# Fitting an antibody to an Immunity protein 30 domain

The antibody Fv in this study covered a patch of helices and adjoining loops on an Immunity protein 30 domain-containing protein. It was a mixed surface, with acidic and basic side chains lying among leucines and aromatic rings.

Target: MDKKSLFEILLDSSSNDAEKDDAVIELGINFQDEETVDFLIKVSNDSNFDEMIVASCGESLGQIWLRTQRIDYEKLTCLRGIALSEALSLIKAKRPDWYKTYLDLYPKS

Starting design: VH: QVQLVQSGAEVKKPGASVKVSCKASGYTFIGFLIHWVRQAPGQGLEWMGYISPLNGETKYNEKFKGKATMTSDTSASTAYMELSSLRSDDTAVYYCARNKPGPIALAYWGQGTTVTVSS VL: DIVMTQSPSTLSASVGDRVTITCKASQSILRFLAWYQQKPGKAPKLLISDASTLQSGVPSRFSGSGSGTEFTLTISSLQPDDFATYFCQQYFSDPWTFGQGTKLEIK

Modelled complex:
């Protein structure tokens, strides 16, 4: 399914949560461009989405960065809550050097 | 607290260049993008692009490619925007801005730098 | 480029009034719209992100709604501090674009 069709599933109020979650997962598997990353961040920050879909956004973003071997720390800061937790858990497990860098860049206050 | 403090007003002649600075404090400078936005007199706002201070990568609004050059100095926690080959229609207030964690929209703004281009 | 068109360009209202400012996108921007307030000589201040999410420290009399191509900013009971120019901005696609602004004048 193409990228625009997956975006449309996520923003169609008639789509159920399972269809939306599947679209998020497919975006993470099949796409890695900046538009996809930015869209997943936007979905994860929209309070209209169920917590499971938001969590899948975090996982999909982590998978994109791991697959491309390039993490975007500035965009990682745009995540919060369960999306951030899921992305960081995957990063910590697969690239502990990236996780250490994240902690160094964004120390807790 | 997060602060973005910009350099002072500039008056330039057509054909000159100007370099506006944006000094950041209250956060880890290399951790966030710095965006630039302009506002011509009596006009609305125009997004010019951003720079990543972490790796120096830039994204420009196509309208400003060749006009604007964005750089940063991580040791000074300062972002810069240079405007070249100035024309009178480059007269504007230029802002630097940053998002806050979570929201993508621009939550923190510098005070603005007025650039006036007149013969 | 996605064109953002605001209406009205100027709005006069009295303290206590409910006011509504409209923003129309030339194509769907889904919910990726922000509202800013700008007072003369000052930088813009972010009021609302994602069409309806009120930023912390912004009075609850401000609200936003809409999706797709049409969006509104509402001030439920206008206060003297609300005299300003208001801008909408899309961040759905590059380049990010702003509406032309709505000047709110208080009588």

Numbering is sequential along each chain and follows no antibody scheme. Antibody residues are labelled heavy or light, and all others belong to the target.

At the start, heavy CDR-H1 lay against the target's Leu105, Tyr106 and Glu74, while CDR-H2 formed salt bridges with Glu34 and Arg70, and CDR-H3 met the backbone of Thr77. The light chain covered Leu11, Lys42 and Asp46. Every structure and outcome here was computed, and none was confirmed by experiment.

## Trial 1: Light F32E

Light F32E was predicted to be strongly deleterious. In CDR-L1, light Phe32 had rested against target Lys42. A glutamate might seem a natural partner for lysine, but the variant could not be placed confidently on the target. One possible cause was the cost of burying a negative charge in a loop that also faced target Asp46. The starting design remained the current lead.

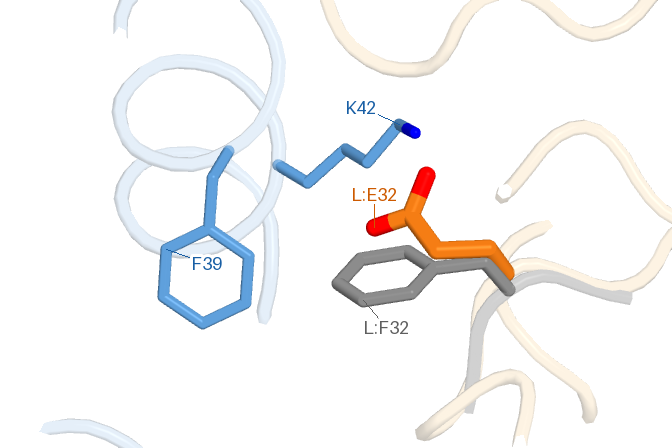
Light F32E laid onto the earlier pose near target Phe39 and Lys42, with the old side chain gray, the new one orange and target residues blue. Each close-up shows one of several predicted models, with close polar atoms joined by dashes; some don't hold up in repeat predictions, and the text doesn't count them.

## Trial 2: Light F92Y

Light F92Y was expected to reduce affinity and was dropped. Light Phe92, in CDR-L3, had hydrogen-bonded through its backbone to target Lys42. Tyrosine adds only a hydroxyl, yet no reliable pose emerged, suggesting that a polar tip suited this spot poorly.

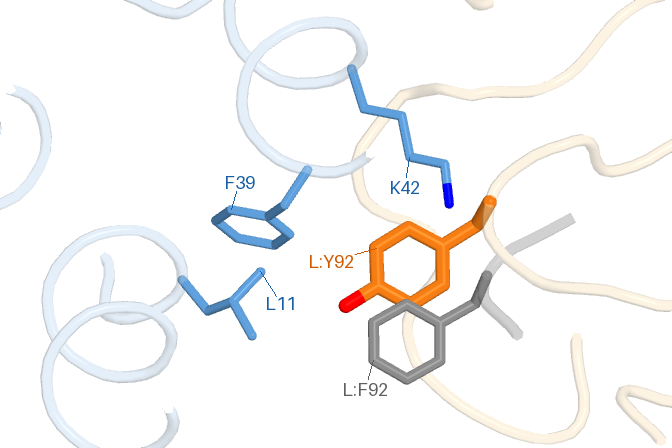
Light F92Y beside target Leu11, Phe39 and Lys42.

## Trial 3: Heavy G102N

The CDR-H3 edit heavy G102N was predicted to be deleterious, leaving the current lead unchanged. Heavy Gly102 had made a backbone-to-backbone hydrogen bond with target Thr77. Asparagine may have disturbed that close approach, but the variant's placement was too uncertain to show how.

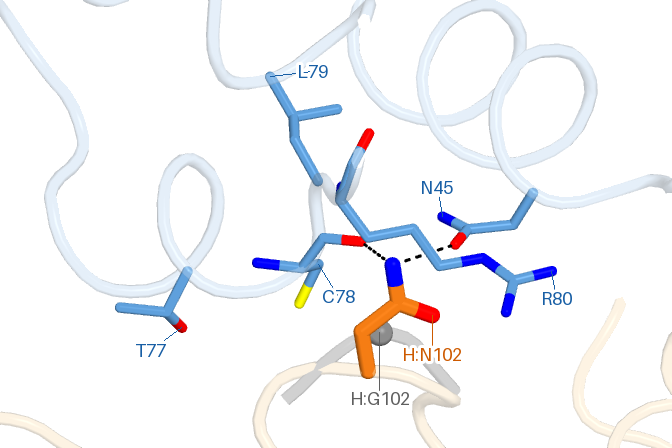
Heavy G102N with target Asn45 and Thr77 through Arg80.

## Trial 4: Heavy T28R/N99K

Heavy T28R/N99K was expected to enhance affinity and became the current lead. In CDR-H1, heavy Thr28 had touched target Leu105 and hydrogen-bonded to its backbone. The longer, positive arginine still touched Leu105, but bonded to the backbone of target Asp104 and formed a salt bridge with its side chain.

In CDR-H3, heavy Asn99 had grazed Cys78, and lysine brushed Glu74 as well. Glu74 also traded a hydrogen bond with heavy Ser52 for one with the backbone of heavy Leu33. Both edits put positive charge near acidic residues, and neither could be credited alone.

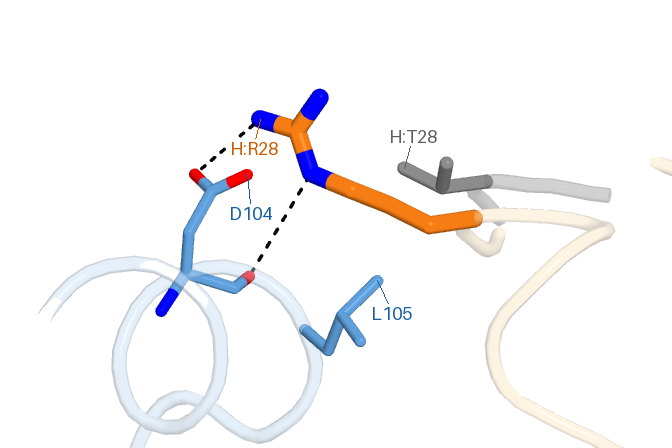
Heavy T28R near target Asp104 and Leu105, with the old binder laid onto the new pose.

## Trial 5: Heavy P103M

Heavy P103M was predicted to be beneficial and was carried forward. This CDR-H3 proline had leaned on target Arg80, whereas methionine only skimmed Thr77 and Cys78. Nearby, heavy Lys99 settled against Glu74 and Cys78 and hydrogen-bonded to Thr77, although heavy Leu33 lost its backbone bond to Glu74. Removing the rigid proline may have let the loop seat itself better.

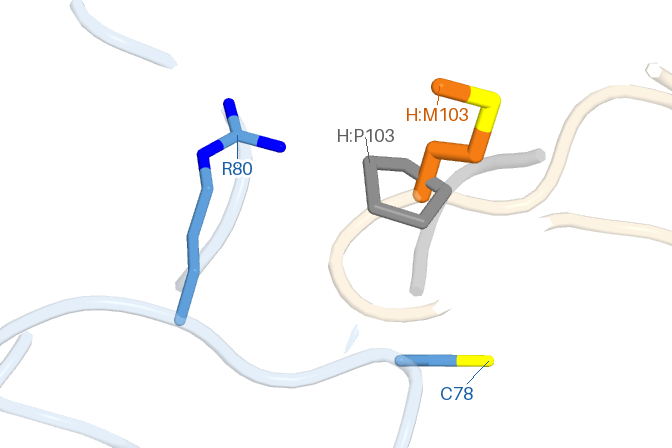
Heavy P103M next to target Cys78 and Arg80.

## Trial 6: Heavy G31W

Heavy G31W was expected to reduce affinity sharply and was discarded. The backbone of heavy Gly31, in CDR-H1, had hydrogen-bonded to target Tyr106. Tryptophan lost that bond and lay against Tyr73 and Leu105. Heavy Pro101 picked up contact with Tyr106, but heavy Phe32 lost it, and heavy Arg28 left Leu105. The bulky ring apparently displaced a loop that already fitted closely.

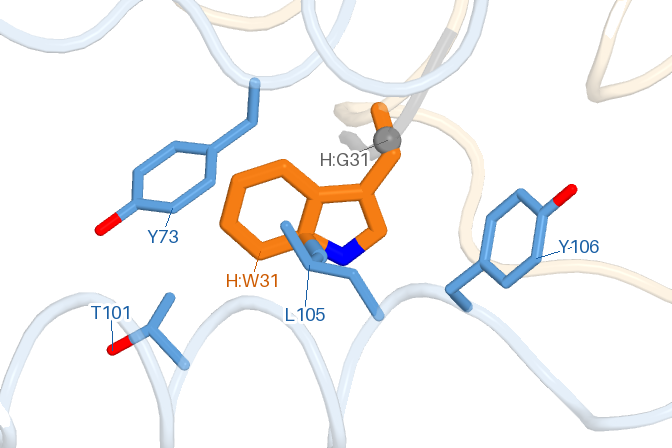
Heavy G31W among target Tyr73, Thr101, Leu105 and Tyr106.

## Trial 7: Light F92R

Light F92R was predicted to be deleterious and was not kept. In the current lead, light Phe92 both nestled against target Lys42 and bonded to it through the backbone. Arginine retained only the bond. Light Phe32 also lost contact with Asn45, despite gains for heavy Lys99 at Thr77 and heavy Ile104 at Lys42. Together with the tyrosine result, this suggested a preference for a nonpolar side chain here.

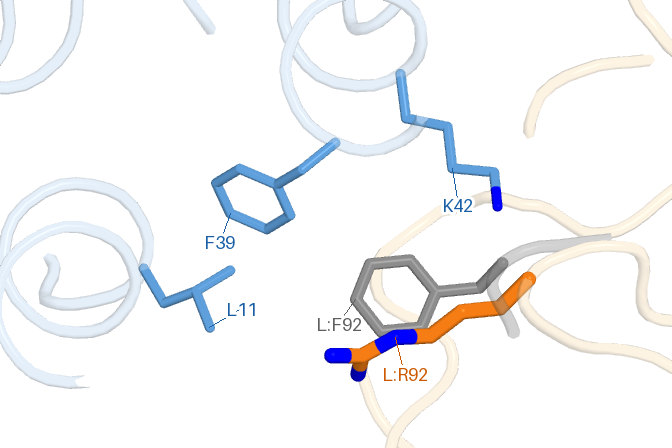
Light F92R with target Leu11, Phe39 and Lys42.

## Trial 8: Heavy L33F

Heavy L33F was predicted to be neutral, so leucine stayed. Both side chains at this CDR-H1 position sat against target Glu74. Phenylalanine also reached Lys75, and neighbouring heavy Phe32 gained contact with Glu74. Extra hydrophobic surface seemed to offer little against these charged residues.

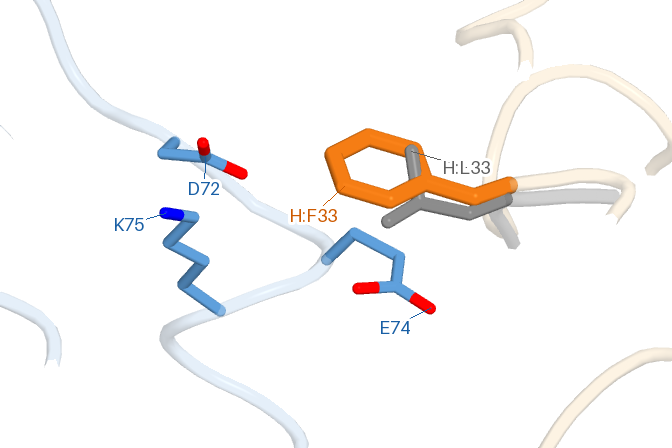
Heavy L33F near target Asp72, Glu74 and Lys75.

## Trial 9: Heavy L33N

Heavy L33N was expected to enhance affinity and joined the current lead. Asparagine preserved leucine's contact with target Glu74 and added hydrogen bonds to it from side chain and backbone. An amide can donate a hydrogen bond to a carboxylate, which plausibly made it a better partner than leucine or phenylalanine.

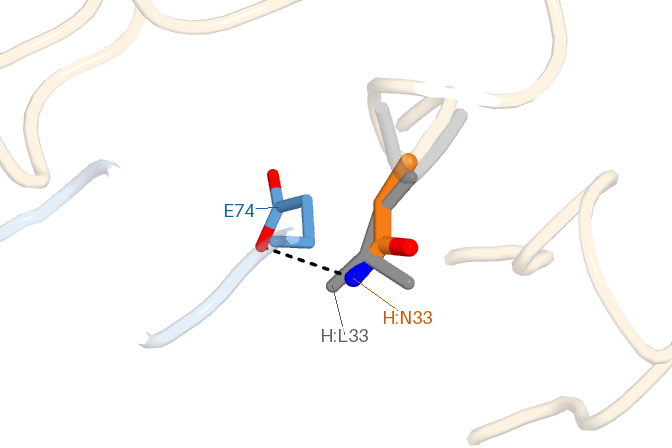
Heavy L33N beside target Glu74.

## Trial 10: Heavy G102W

Predicted to be deleterious, heavy G102W was set aside. Tryptophan maintained glycine's backbone hydrogen bonds to target Thr77 and Arg80 while pressing against target Thr77, Leu84 and Tyr102. Heavy Lys99 gained a bond to the Thr77 backbone, but light Arg31 lost its salt bridge with Asp46. Accommodating the ring may have cost more elsewhere than it earned locally.

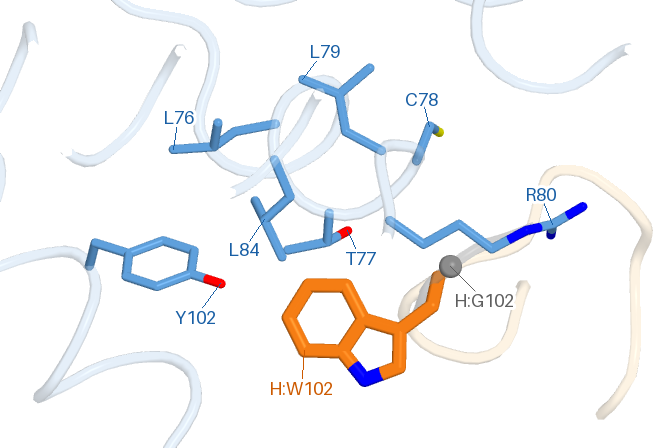
Heavy G102W among target Leu76 through Arg80, Leu84 and Tyr102.

## Trial 11: Heavy K99R/light F32S

The pair heavy K99R/light F32S was predicted to be beneficial and became the current lead. Heavy Arg99 kept lysine's contacts with target Glu74, Thr77 and Cys78. With its broad, charged tip, it also formed a salt bridge with Glu74 and hydrogen-bonded to the backbones of Glu74 and Thr77.

Light Phe32 had rested against Lys42 and Asn45, whereas the small, uncharged serine scarcely reached Lys42. Light Phe32's neighbours shifted too: heavy Ile104 replaced light Phe92 in packing against Lys42, light Leu30 met Phe49, and the framework residue light Ser67 hydrogen-bonded to Asn48. Either edit, or both, could have supplied the gain.

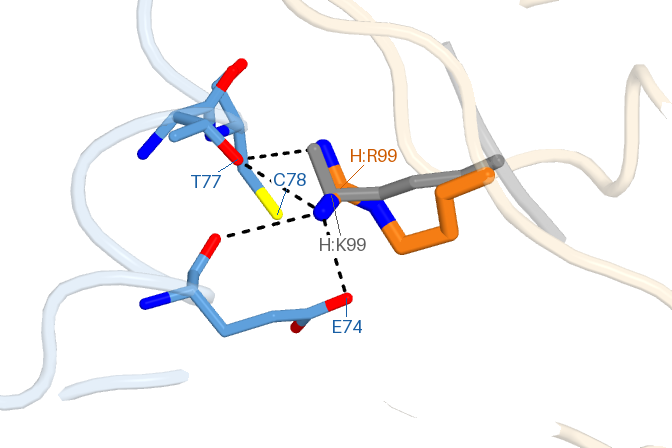
Heavy K99R with target Glu74, Thr77 and Cys78.

## Trial 12: Heavy R99N

Heavy R99N was expected to leave affinity about the same, and arginine was retained. Asparagine gave up the salt bridge and hydrogen bonds, merely grazing target Cys78, and heavy Asn33 lost its bonds to Glu74. Meanwhile, heavy Ser52 bonded to Glu74, heavy Leu54 moved against it, and heavy Phe32 met Thr77. These replacements may have compensated, which cautioned against crediting arginine alone for the previous gain.

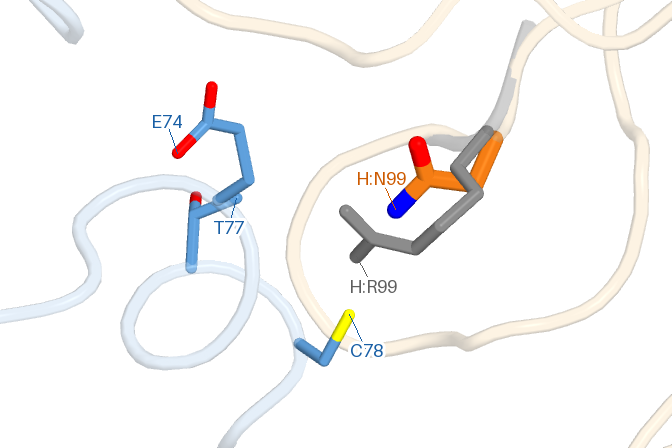
Heavy R99N near target Glu74, Thr77 and Cys78.

## Trial 13: Light S93E

In CDR-L3, light S93E was predicted to be neutral and was not adopted. Serine had made no consistent target contact, and glutamate only brushed Lys42. The opposite charges probably met too loosely to matter.

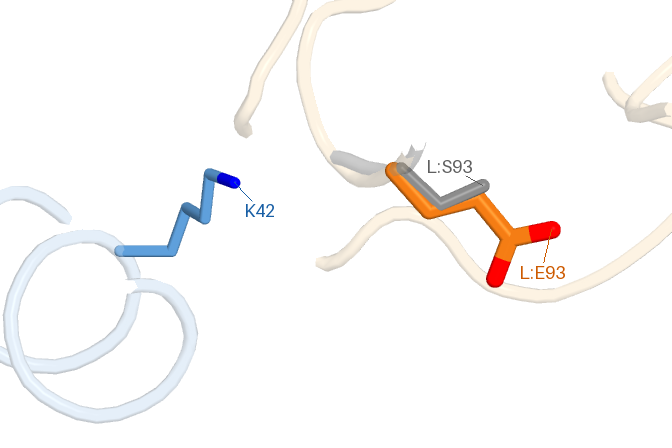
Light S93E beside target Lys42.

## Trial 14: Heavy M103D

Little change in affinity was expected from heavy M103D, so methionine stayed. Both residues lightly touched target Thr77 and Cys78. Aspartate lost a glancing contact with Arg80, while light Phe92 settled back against Lys42. That such different side chains fared alike suggested that the earlier gain here came from removing proline.

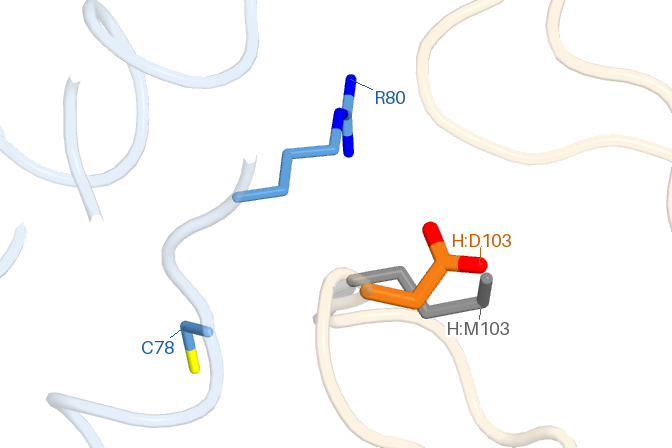
Heavy M103D next to target Cys78 and Arg80.

## Trial 15: Heavy I104L

Heavy I104L was predicted to be neutral, and the current lead stood. At this CDR-H3 position, isoleucine and leucine each fitted against target Ile41, Lys42 and Cys78. The site appeared indifferent to branching in a hydrophobic side chain of this size.

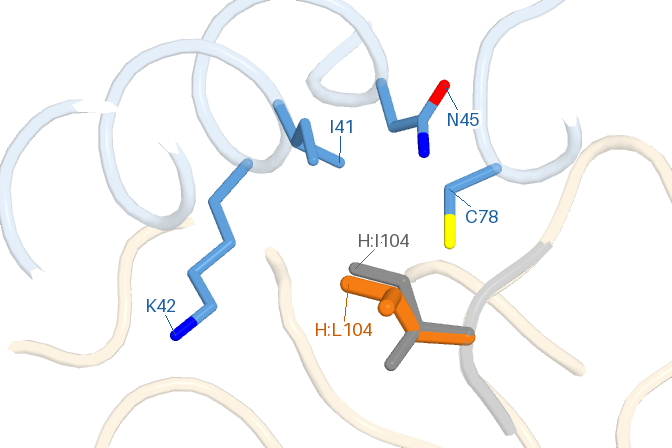
Heavy I104L among target Ile41, Lys42, Asn45 and Cys78.

## Trial 16: Heavy I30R/light D50L

Heavy I30R/light D50L was expected to reduce affinity greatly, and neither edit was kept. Heavy Ile30, in CDR-H1, had lain against target Leu105, and light Asp50, in CDR-L2, had formed a salt bridge with Arg80. The variant yielded no dependable pose. Adding charge at a hydrophobic contact or removing it from an ion pair could each have been responsible.

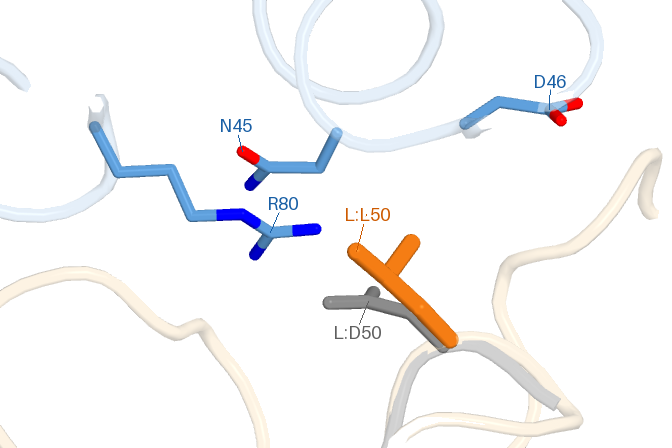
Light D50L laid onto the earlier pose near target Asn45, Asp46 and Arg80.

## Trial 17: Heavy G102Q/M103D

Heavy G102Q/M103D was predicted to be neutral and was not carried forward. Glutamine preserved glycine's backbone bonds to target Thr77 and Arg80 and also lay along Arg80. Of methionine's faint contacts, aspartate retained only Cys78. Light Leu30 gained contact with Lys42 and Val43, as did light Phe92 with Lys42. Glycine was therefore replaceable in this setting, although the contacts did not clearly explain why glutamine was tolerated when asparagine had not been.

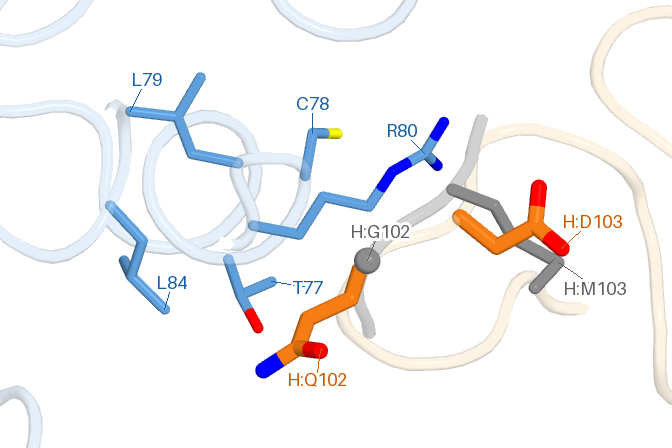
Heavy G102Q/M103D with target Thr77 through Arg80 and Leu84.

## The final design and what the target wants

The best design came from trial 11 and differed from the start by heavy T28R/L33N/N99R/P103M and light F32S. Its interface was modelled with confidence, and together the edits were predicted to be strongly beneficial.

Final design: VH: QVQLVQSGAEVKKPGASVKVSCKASGYRFIGFNIHWVRQAPGQGLEWMGYISPLNGETKYNEKFKGKATMTSDTSASTAYMELSSLRSDDTAVYYCARRKPGMIALAYWGQGTTVTVSS VL: DIVMTQSPSTLSASVGDRVTITCKASQSILRSLAWYQQKPGKAPKLLISDASTLQSGVPSRFSGSGSGTEFTLTISSLQPDDFATYFCQQYFSDPWTFGQGTKLEIK

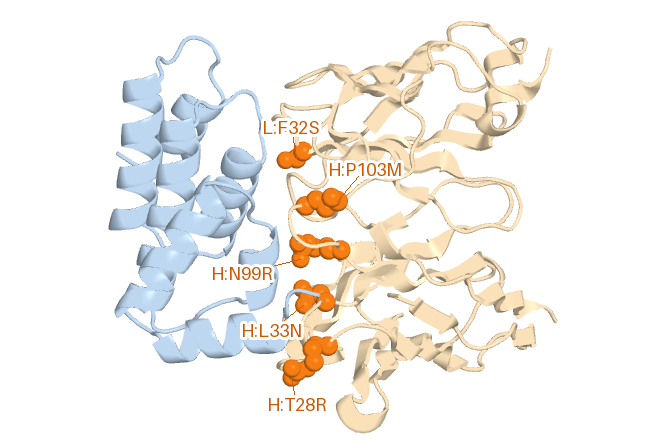
The final complex, with the target pale blue, the binder pale orange and side chains that differ from the start as orange spheres.

Around target Glu74, the predictions favored a hydrogen-bonding asparagine at heavy 33 over hydrophobic residues. Heavy Arg99 bonded extensively there, though asparagine fared about as well. Along target Thr77 to Arg80, the favored arrangement combined backbone bonds from heavy Gly102, a residue other than proline at heavy 103, and the negative charge of light Asp50. A medium-sized aliphatic residue at heavy 104 bridged Ile41, Lys42 and Cys78.

Against target Asp104 to Tyr106, the preferred design used heavy Arg28, hydrophobic heavy Ile30 and Phe32, and a compact heavy Gly31. Near Lys42, the predictions favored phenylalanine at light 92 and accepted uncharged serine at light 32. Light Arg31 and heavy Lys59 supplied positive partners for Asp46 and Glu34.

The predictions disfavored tryptophan at heavy 31, asparagine or tryptophan at heavy 102, glutamate at light 32, tyrosine or arginine at light 92, and the combination heavy I30R/light D50L. Overall, they favored matching polar groups and preserving the close fit of the loops over adding bulk.